# A minibinder against a DUF6966 domain-containing protein

The target is a DUF6966 domain-containing protein from Actinomycetes; the sequence shown may be one domain of it.

Target sequence: MASDPIGELATDIDALLALFERVDEQHWARWARAVRTDIANGDAHCLSRILGVYGGPGSFNDLVIHPMNGHAVNPDDVANANQQLDSLRTRIHQTACDFQHQLRG

Starting binder, the first reference: MKFYLLKSIEPDSSAKSSEDKIPYIAKIVDEDGKEYEARFAAYRPNQEYLEEAAKQHKVVNAEFFKNADLRPLN

Computed backbone of the complex, before any changes:
């Protein structure tokens, strides 16, 4: 169990926002800002907002950072950008799931 | 990371919709230019993003079609 799951979420969401702003990903940046606002307000709704975007076609898991998607990324940097995205996306999901489970127990 | 180009999408009138999900037929293209018809269901909250992504011909993570019913077209 993370000793400060809200703090970990905030750190990871901030890193994700920085990545999205760097590559000009606007749709998911809006989501990340909404999550960050929930966290700043101490609003447990942040967990619902996070977990609700994971799963299936059309979800956050579909996102690829790529020049063909309009992202401001050089072709040589696509792999590294997506590795950073995948790491943050996975960690945010795990932290949110673990925290939700803790609240139910 | 593997990806597909999402060329088009339409509701799959041959499949039963549900309260939670919309059935779709998509035309997708892999990195080698091979085309597939992908039949899948998408969760309703994902509808707007998915349909806009198809309109824009976005590339998407291939992982999310690995369980879809794919039929080669070429």
């Amino acid at each position: 169990m993370a000793s400060d799951p809200i703090g970990e979420l905030a750190t990871d969401i901030d890193a994700l926002l920085a990545l999205f702003e760097r590559v000009d990903e606007q749709h998911w940046a809006r989501w990340a800002r909404a999550v960050r606002t929930d966290i700043a307000n101490g609003d447990a709704h942040c967990l619902s907002r996070i977990l609700g975007v994971y799963g299936g076609p059309g979800s956050f898991n579909d996102l690829v950072i790529h020049p063909m998607n309009g992202h401001a990324v050089n072709p040589d940097d696509v792999a590294n950008a997506n590795q950073q995205l995948d790491s943050l996306r996975t960690r945010i999901h795990q932290t949110a799931c673990d925290f939700q489970h803790q609240l139910r127990g | 990371m593997k990806f597909y180009l999402l060329k088009s999408i339409e509701p799959d009138s041959s499949a039963k919709s549900s309260e939670d999900k919309i059935p779709y037929i998509a035309k997708i293209v892999d990195e080698d230019g091979k085309e597939y018809e992908a039949r899948f269901a998408a969760y309703r909250p994902n509808q707007e993003y998915l349909e806009e992504a198809a309109k824009q011909h976005k590339v998407v993570n291939a992982e999310f079609f690995k369980n879809a019913d794919l039929r080669p077209l070429n």

Every structure and every binding outcome below is a computer prediction, not a laboratory measurement.

## 1. N61Y + F64H

In what direction, if any, would N61Y + F64H move binding to the target? Sharply downward, by prediction, so the reference stays as it is. In the reference, the side chain of N61, on the binder's last strand, hydrogen-bonds to the backbone of the target's N61, while its backbone pairs with the target's D62. F64, in the loop that follows, lies against the same two target residues. With both edits, the model settles on no reliable pose. A bulky ring at 61 and a more polar one at 64 may both suit this patch poorly, but the pair can't be separated here.

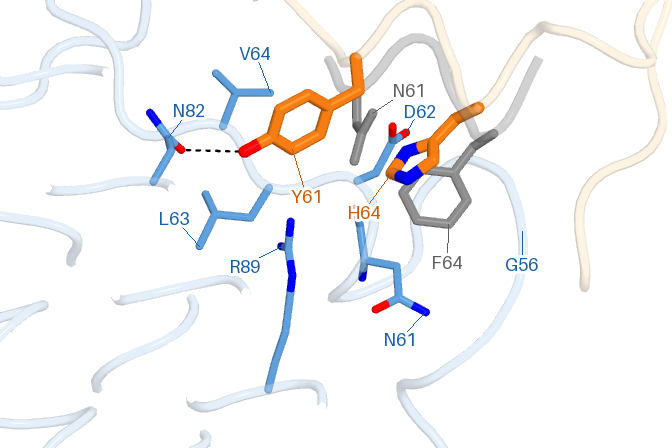
Close-up of N61Y + F64H, with the old side chains in gray, the new ones in orange and target residues including N61, D62 and V64 in blue. Only one of the repeated predictions is pictured each time, with dashes for its possible hydrogen bonds; the description keeps to bonds found in a majority of the models.

## 2. F3Y + N46L

I'm deciding whether to order the F3Y + N46L variant of this binder. Does it bind the target better or worse than the reference? Neither: predicted binding is about the same, and the reference is kept. On the first strand, Y3 still touches the target's H66 and adds V64 and V78. On the helix, N46 gives up its side-chain hydrogen bonds to the backbone of the target's G55 and P57, and L46 rests on P57 instead. The pose shifts too: the binder's P45 and Y49 gain P57, while Y49 loses its hydrogen bond to the target's W28. Gains and losses may roughly cancel.

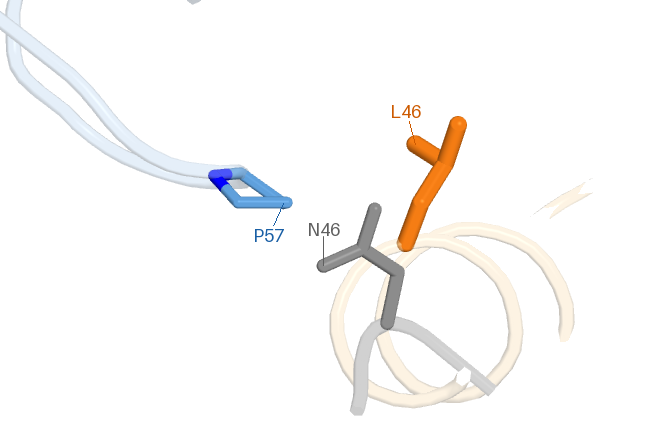
Close-up of N46L beside the target's P57, with the old binder laid onto the new pose.

## 3. V59Q

What's V59Q likely to do to binding? Diminish it greatly, according to the prediction, so the reference doesn't change. V59 sits on the last strand, its side chain against the target's H66 and M68 and its backbone hydrogen-bonded to the target's N69. Q59 has no dependable modelled pose. A likely reason is that a polar amide is a poor replacement for a greasy side chain beside M68.

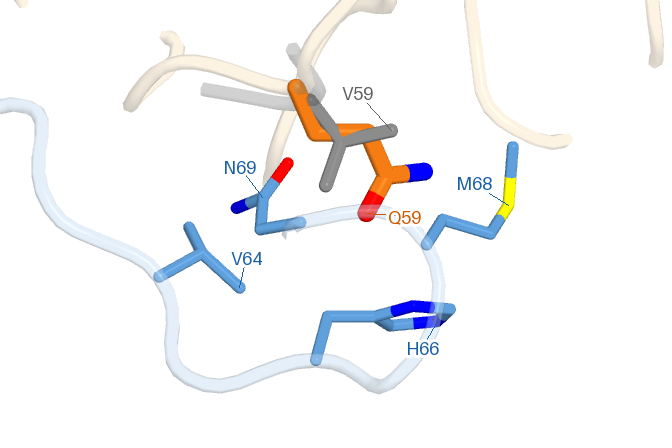
Close-up of V59Q near the target's V64, H66, M68 and N69, with the variant laid onto the earlier design's pose.

## 4. V59T

Is binding lost with V59T? Yes, a large decline is predicted, and the reference stands. Threonine is close to valine in size, yet T59 also comes without a trustworthy pose, leaving the contacts with the target's H66 and M68 in doubt. Since the main change is a hydroxyl in place of a methyl, polarity seems the likelier problem than size.

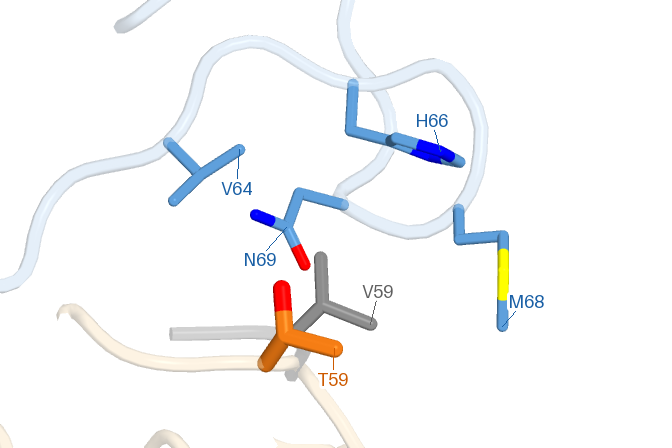
Close-up of V59T near the target's V64, H66, M68 and N69, with the variant laid onto the earlier design's pose.

## 5. V60N

In what direction, if any, would V60N move binding? Far downward in the prediction; the reference is retained. V60, next along the same strand, only grazes the target's D62 and V64, and N60 has no reliable pose. So little contact is at stake that the interface doesn't explain a drop this large.

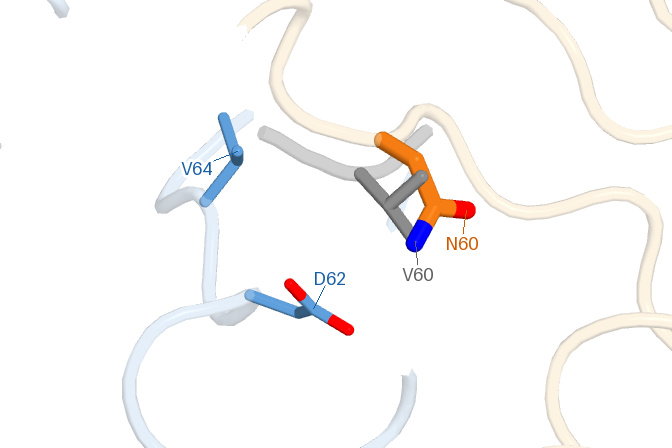
Close-up of V60N near the target's D62 and V64.

## 6. K58E + N61D

Would the K58E + N61D variant be a better or worse order than the reference? Much worse, as modelled, so it isn't carried forward. K58, in the loop before the last strand, lies against the target's N69, and N61 bonds with the target's N61 and D62. Neither new side chain is placed with confidence. Both edits make the binder more negative, and D61 would sit near the target's own acidic D62, so repulsion is a plausible cause. The share due to each edit is unknown from this variant.

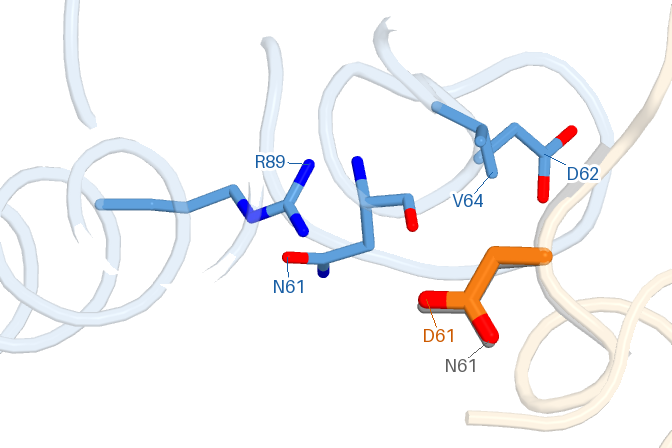
Close-up of N61D near the target's N61, D62, V64 and R89, with the variant laid onto the earlier design's pose.

## 7. N61D

What's N61D likely to do on its own? Diminish binding, the prediction says, though less drastically than the previous pair; the reference holds. This isolates the edit: swapping the neutral amide for a negative charge is enough to cost predicted binding. The pose is again uncertain, but charge repulsion from the target's D62 fits both variants.

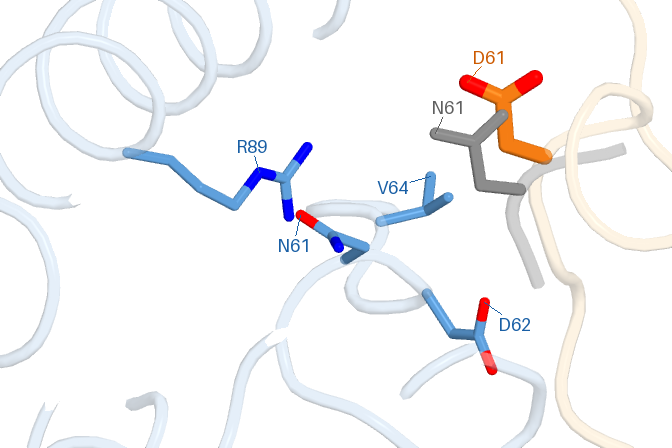
Close-up of N61D near the target's N61, D62, V64 and R89.

## 8. Y49T + F64I

Is binding lost with Y49T + F64I? No, it's gained, and by a wide margin in the prediction, so this variant becomes the reference. On the helix, T49 keeps only the target's G58, giving up H27, W28 and the hydrogen bond to W28. In the loop, I64 keeps N61 and D62 and adds the target's G56 and P57. Contacts are lost at 49 and gained at 64, which hints that isoleucine helps, but the edits came together.

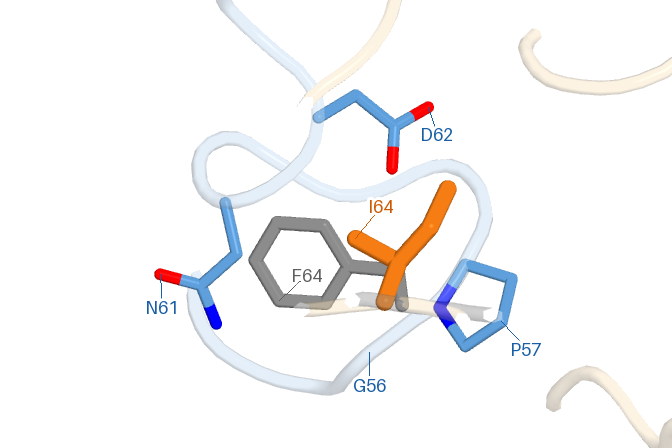
Close-up of F64I near the target's G56, P57, N61 and D62.

## 9. M1Y + N46Q

In what direction, if any, would M1Y + N46Q move binding? Steeply downward, by prediction; the reference keeps its place. At the binder's first residue, Y1 gains the target's V64 and V78 and a hydrogen bond to N82, though it loses D86. On the helix, Q46 touches G58 and S59 but no longer hydrogen-bonds to the backbone of P57. That lost bond may contribute, yet it hardly accounts for so large a fall.

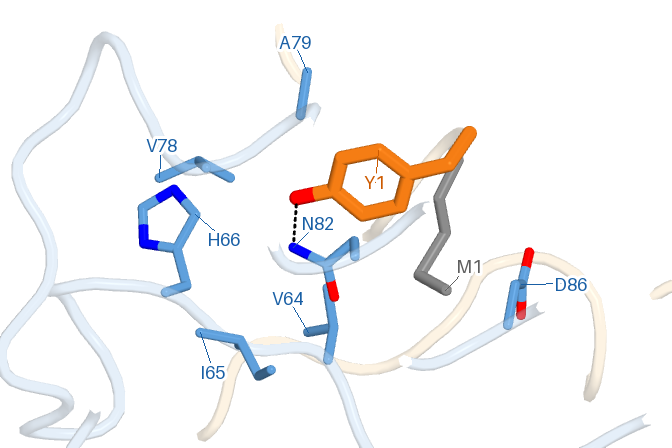
Close-up of M1Y near target residues including V64, V78, N82 and D86.

## 10. K58L + I64Y

I'm weighing up the K58L + I64Y variant. Is it better or worse than the reference? Far worse, the model predicts, and the reference remains. K58 rests on the target's N69, and I64 on G56, P57, N61 and D62. Neither replacement has a dependable pose. Losing a charge at 58 or adding a large polar ring at 64 could be at fault; the pair doesn't say which.

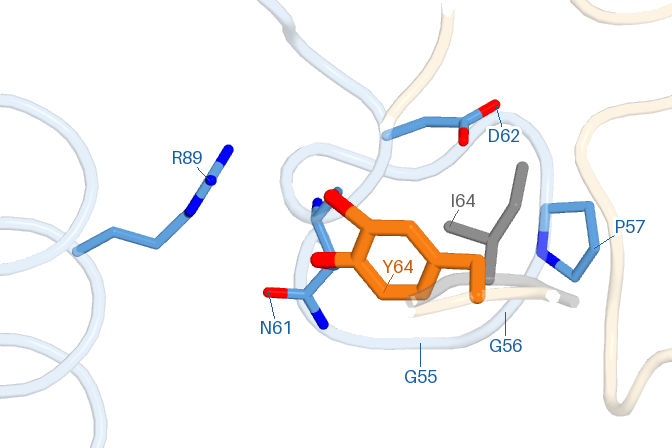
Close-up of I64Y near target residues including G56, P57, N61 and D62.

## 11. M1Y + V59F

What's M1Y + V59F likely to do to binding? Diminish it, in the prediction, so the reference is unchanged. Y1 keeps the target's N82 and exchanges D86 for Q83. F59 keeps M68 and the backbone hydrogen bond to N69, and exchanges V64 for H66. Contacts are swapped more than lost, so they don't explain the decline.

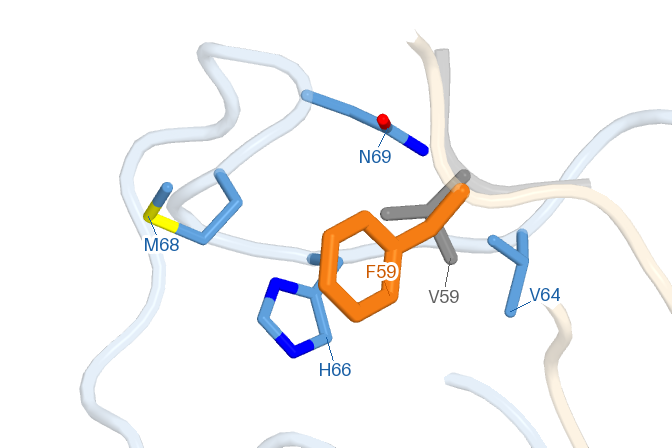
Close-up of V59F near the target's V64, H66, M68 and N69.

## 12. T49Y + V59L

Is binding lost with T49Y + V59L? No, the prediction has it improving, and this variant becomes the reference. Y49 regains the target's H27 and W28, including the hydrogen bond to W28, and also reaches D62. L59 lies against H66 and M68 and keeps the backbone hydrogen bond to N69. An aromatic ring beside W28 and a greasy side chain beside M68 are both sensible matches, though credit can't be divided.

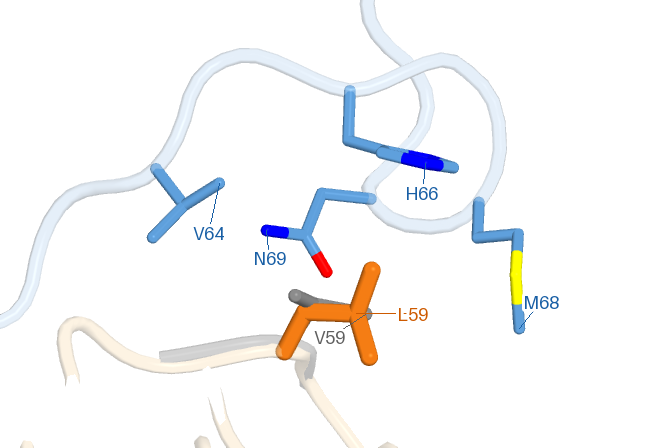
Close-up of V59L near the target's V64, H66, M68 and N69.

## 13. N46V + L50N

In what direction, if any, would N46V + L50N move binding? Strongly downward, as predicted; the reference is kept. Both residues are on the helix. V46 loses the hydrogen bond to the backbone of the target's P57 and its contact with S59. N50 still touches P57 and G58, but it is a polar side chain where a greasy one was. Either change could hurt.

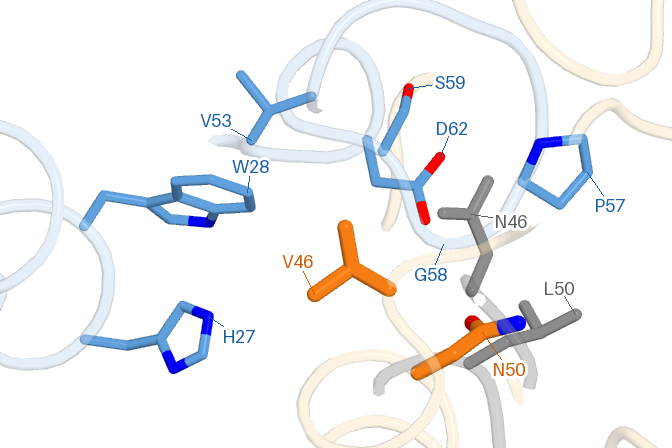
Close-up of N46V + L50N near target residues including W28, P57, G58 and S59.

## 14. L5V

Would ordering the L5V variant give better or worse binding than the reference? Neither; the two are predicted to be about equal, and the reference stays. L5, on the first strand, makes only marginal contact with the target's M68, and V5 has no lasting contact. A small trim between two greasy side chains at the interface's margin plausibly matters little.

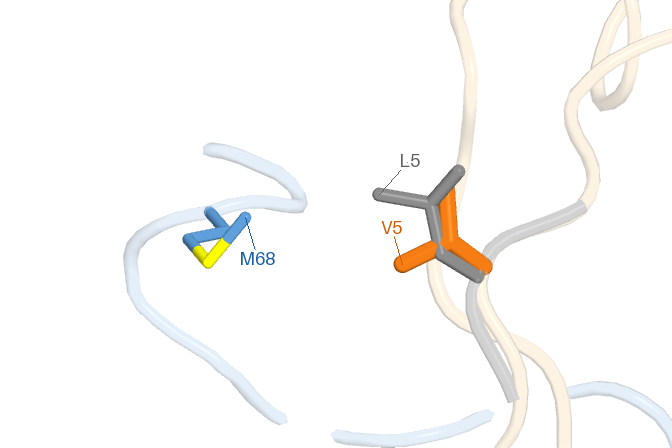
Close-up of L5V near the target's M68.

## 15. N46H

What's N46H likely to do to binding? Enhance it, by prediction, so this variant becomes the reference. H46 still lies against the target's G58 and S59, but its side chain now hydrogen-bonds to the backbone of G52 instead of P57. Elsewhere, the binder's F65 gains P57. Histidine's larger ring can still hydrogen-bond, which may be why it suits this spot.

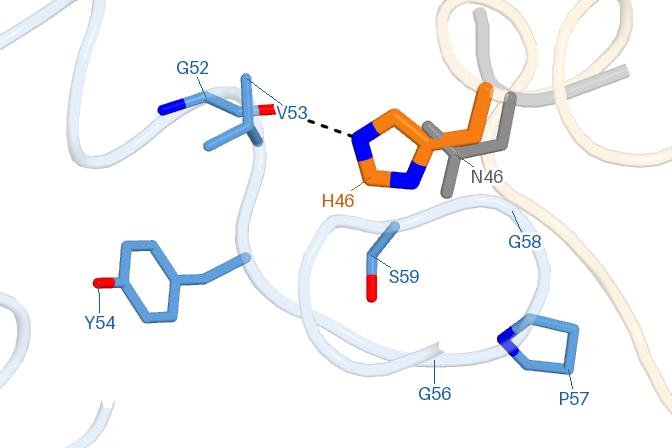
Close-up of N46H near target residues including G52, P57, G58 and S59.

## 16. I64M

Is binding lost with I64M? Yes, a large decline is predicted, and the reference stands. M64 keeps the target's P57 and D62 but loses G56 and N61. Around it, Y49 loses D62, L50 loses P57, and H46 bonds to the backbone of G55 rather than G52. Methionine is greasy too, so polarity isn't the issue; its longer, more flexible shape may fit less well.

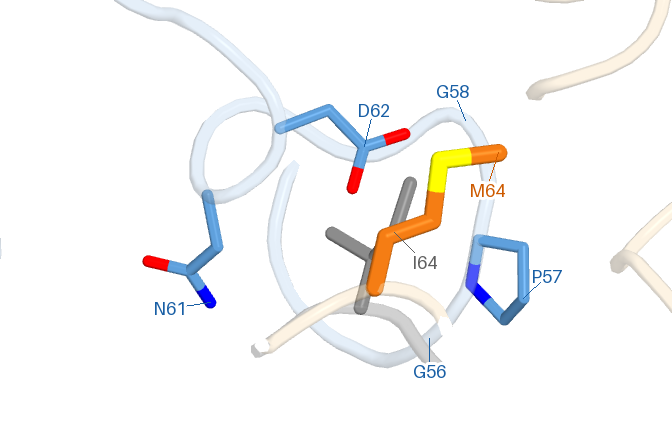
Close-up of I64M near target residues including G56, P57, N61 and D62.

## The final design

The N46H variant is the overall best, with predicted binding far better than the start's. It differs from the start by N46H, V59L and F64I; position 49 is tyrosine again.

Final binder: MKFYLLKSIEPDSSAKSSEDKIPYIAKIVDEDGKEYEARFAAYRPHQEYLEEAAKQHKLVNAEIFKNADLRPLN

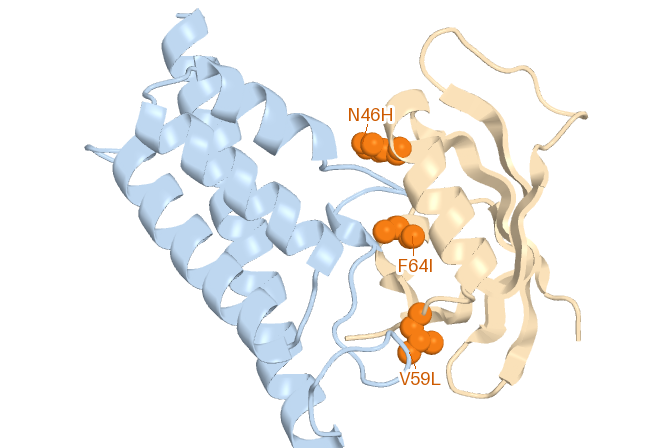
The whole final complex, with the target in pale blue, the binder in pale orange and the side chains that differ from the start as orange spheres.

## What does this target want from a binder?

The predictions favor a greasy, aliphatic side chain at 59, against the target's H66 and M68. Polar Q and T each fail alone; L appears in a gain and F in a loss, both alongside other edits.

At 64, they favor isoleucine beside G56, P57, N61 and D62. Methionine fails alone, while histidine and tyrosine fail only in pairs.

At 61, keep the neutral asparagine and avoid a negative charge near the target's D62. At 60, keep valine, even though its contacts don't show why.

On the helix, histidine is favored at 46. Hydrogen bonding there looks useful but not essential, since L46 held level in a shifted pose. Y49 makes rich contacts around W28, but its value is unproven: both its removal and its return came with gains, each beside another edit. L50 is best left greasy, with the same caution.

K58 and M1 are also safer unchanged, though their edits were only tried in losing pairs. Position 5 tolerates a small greasy swap.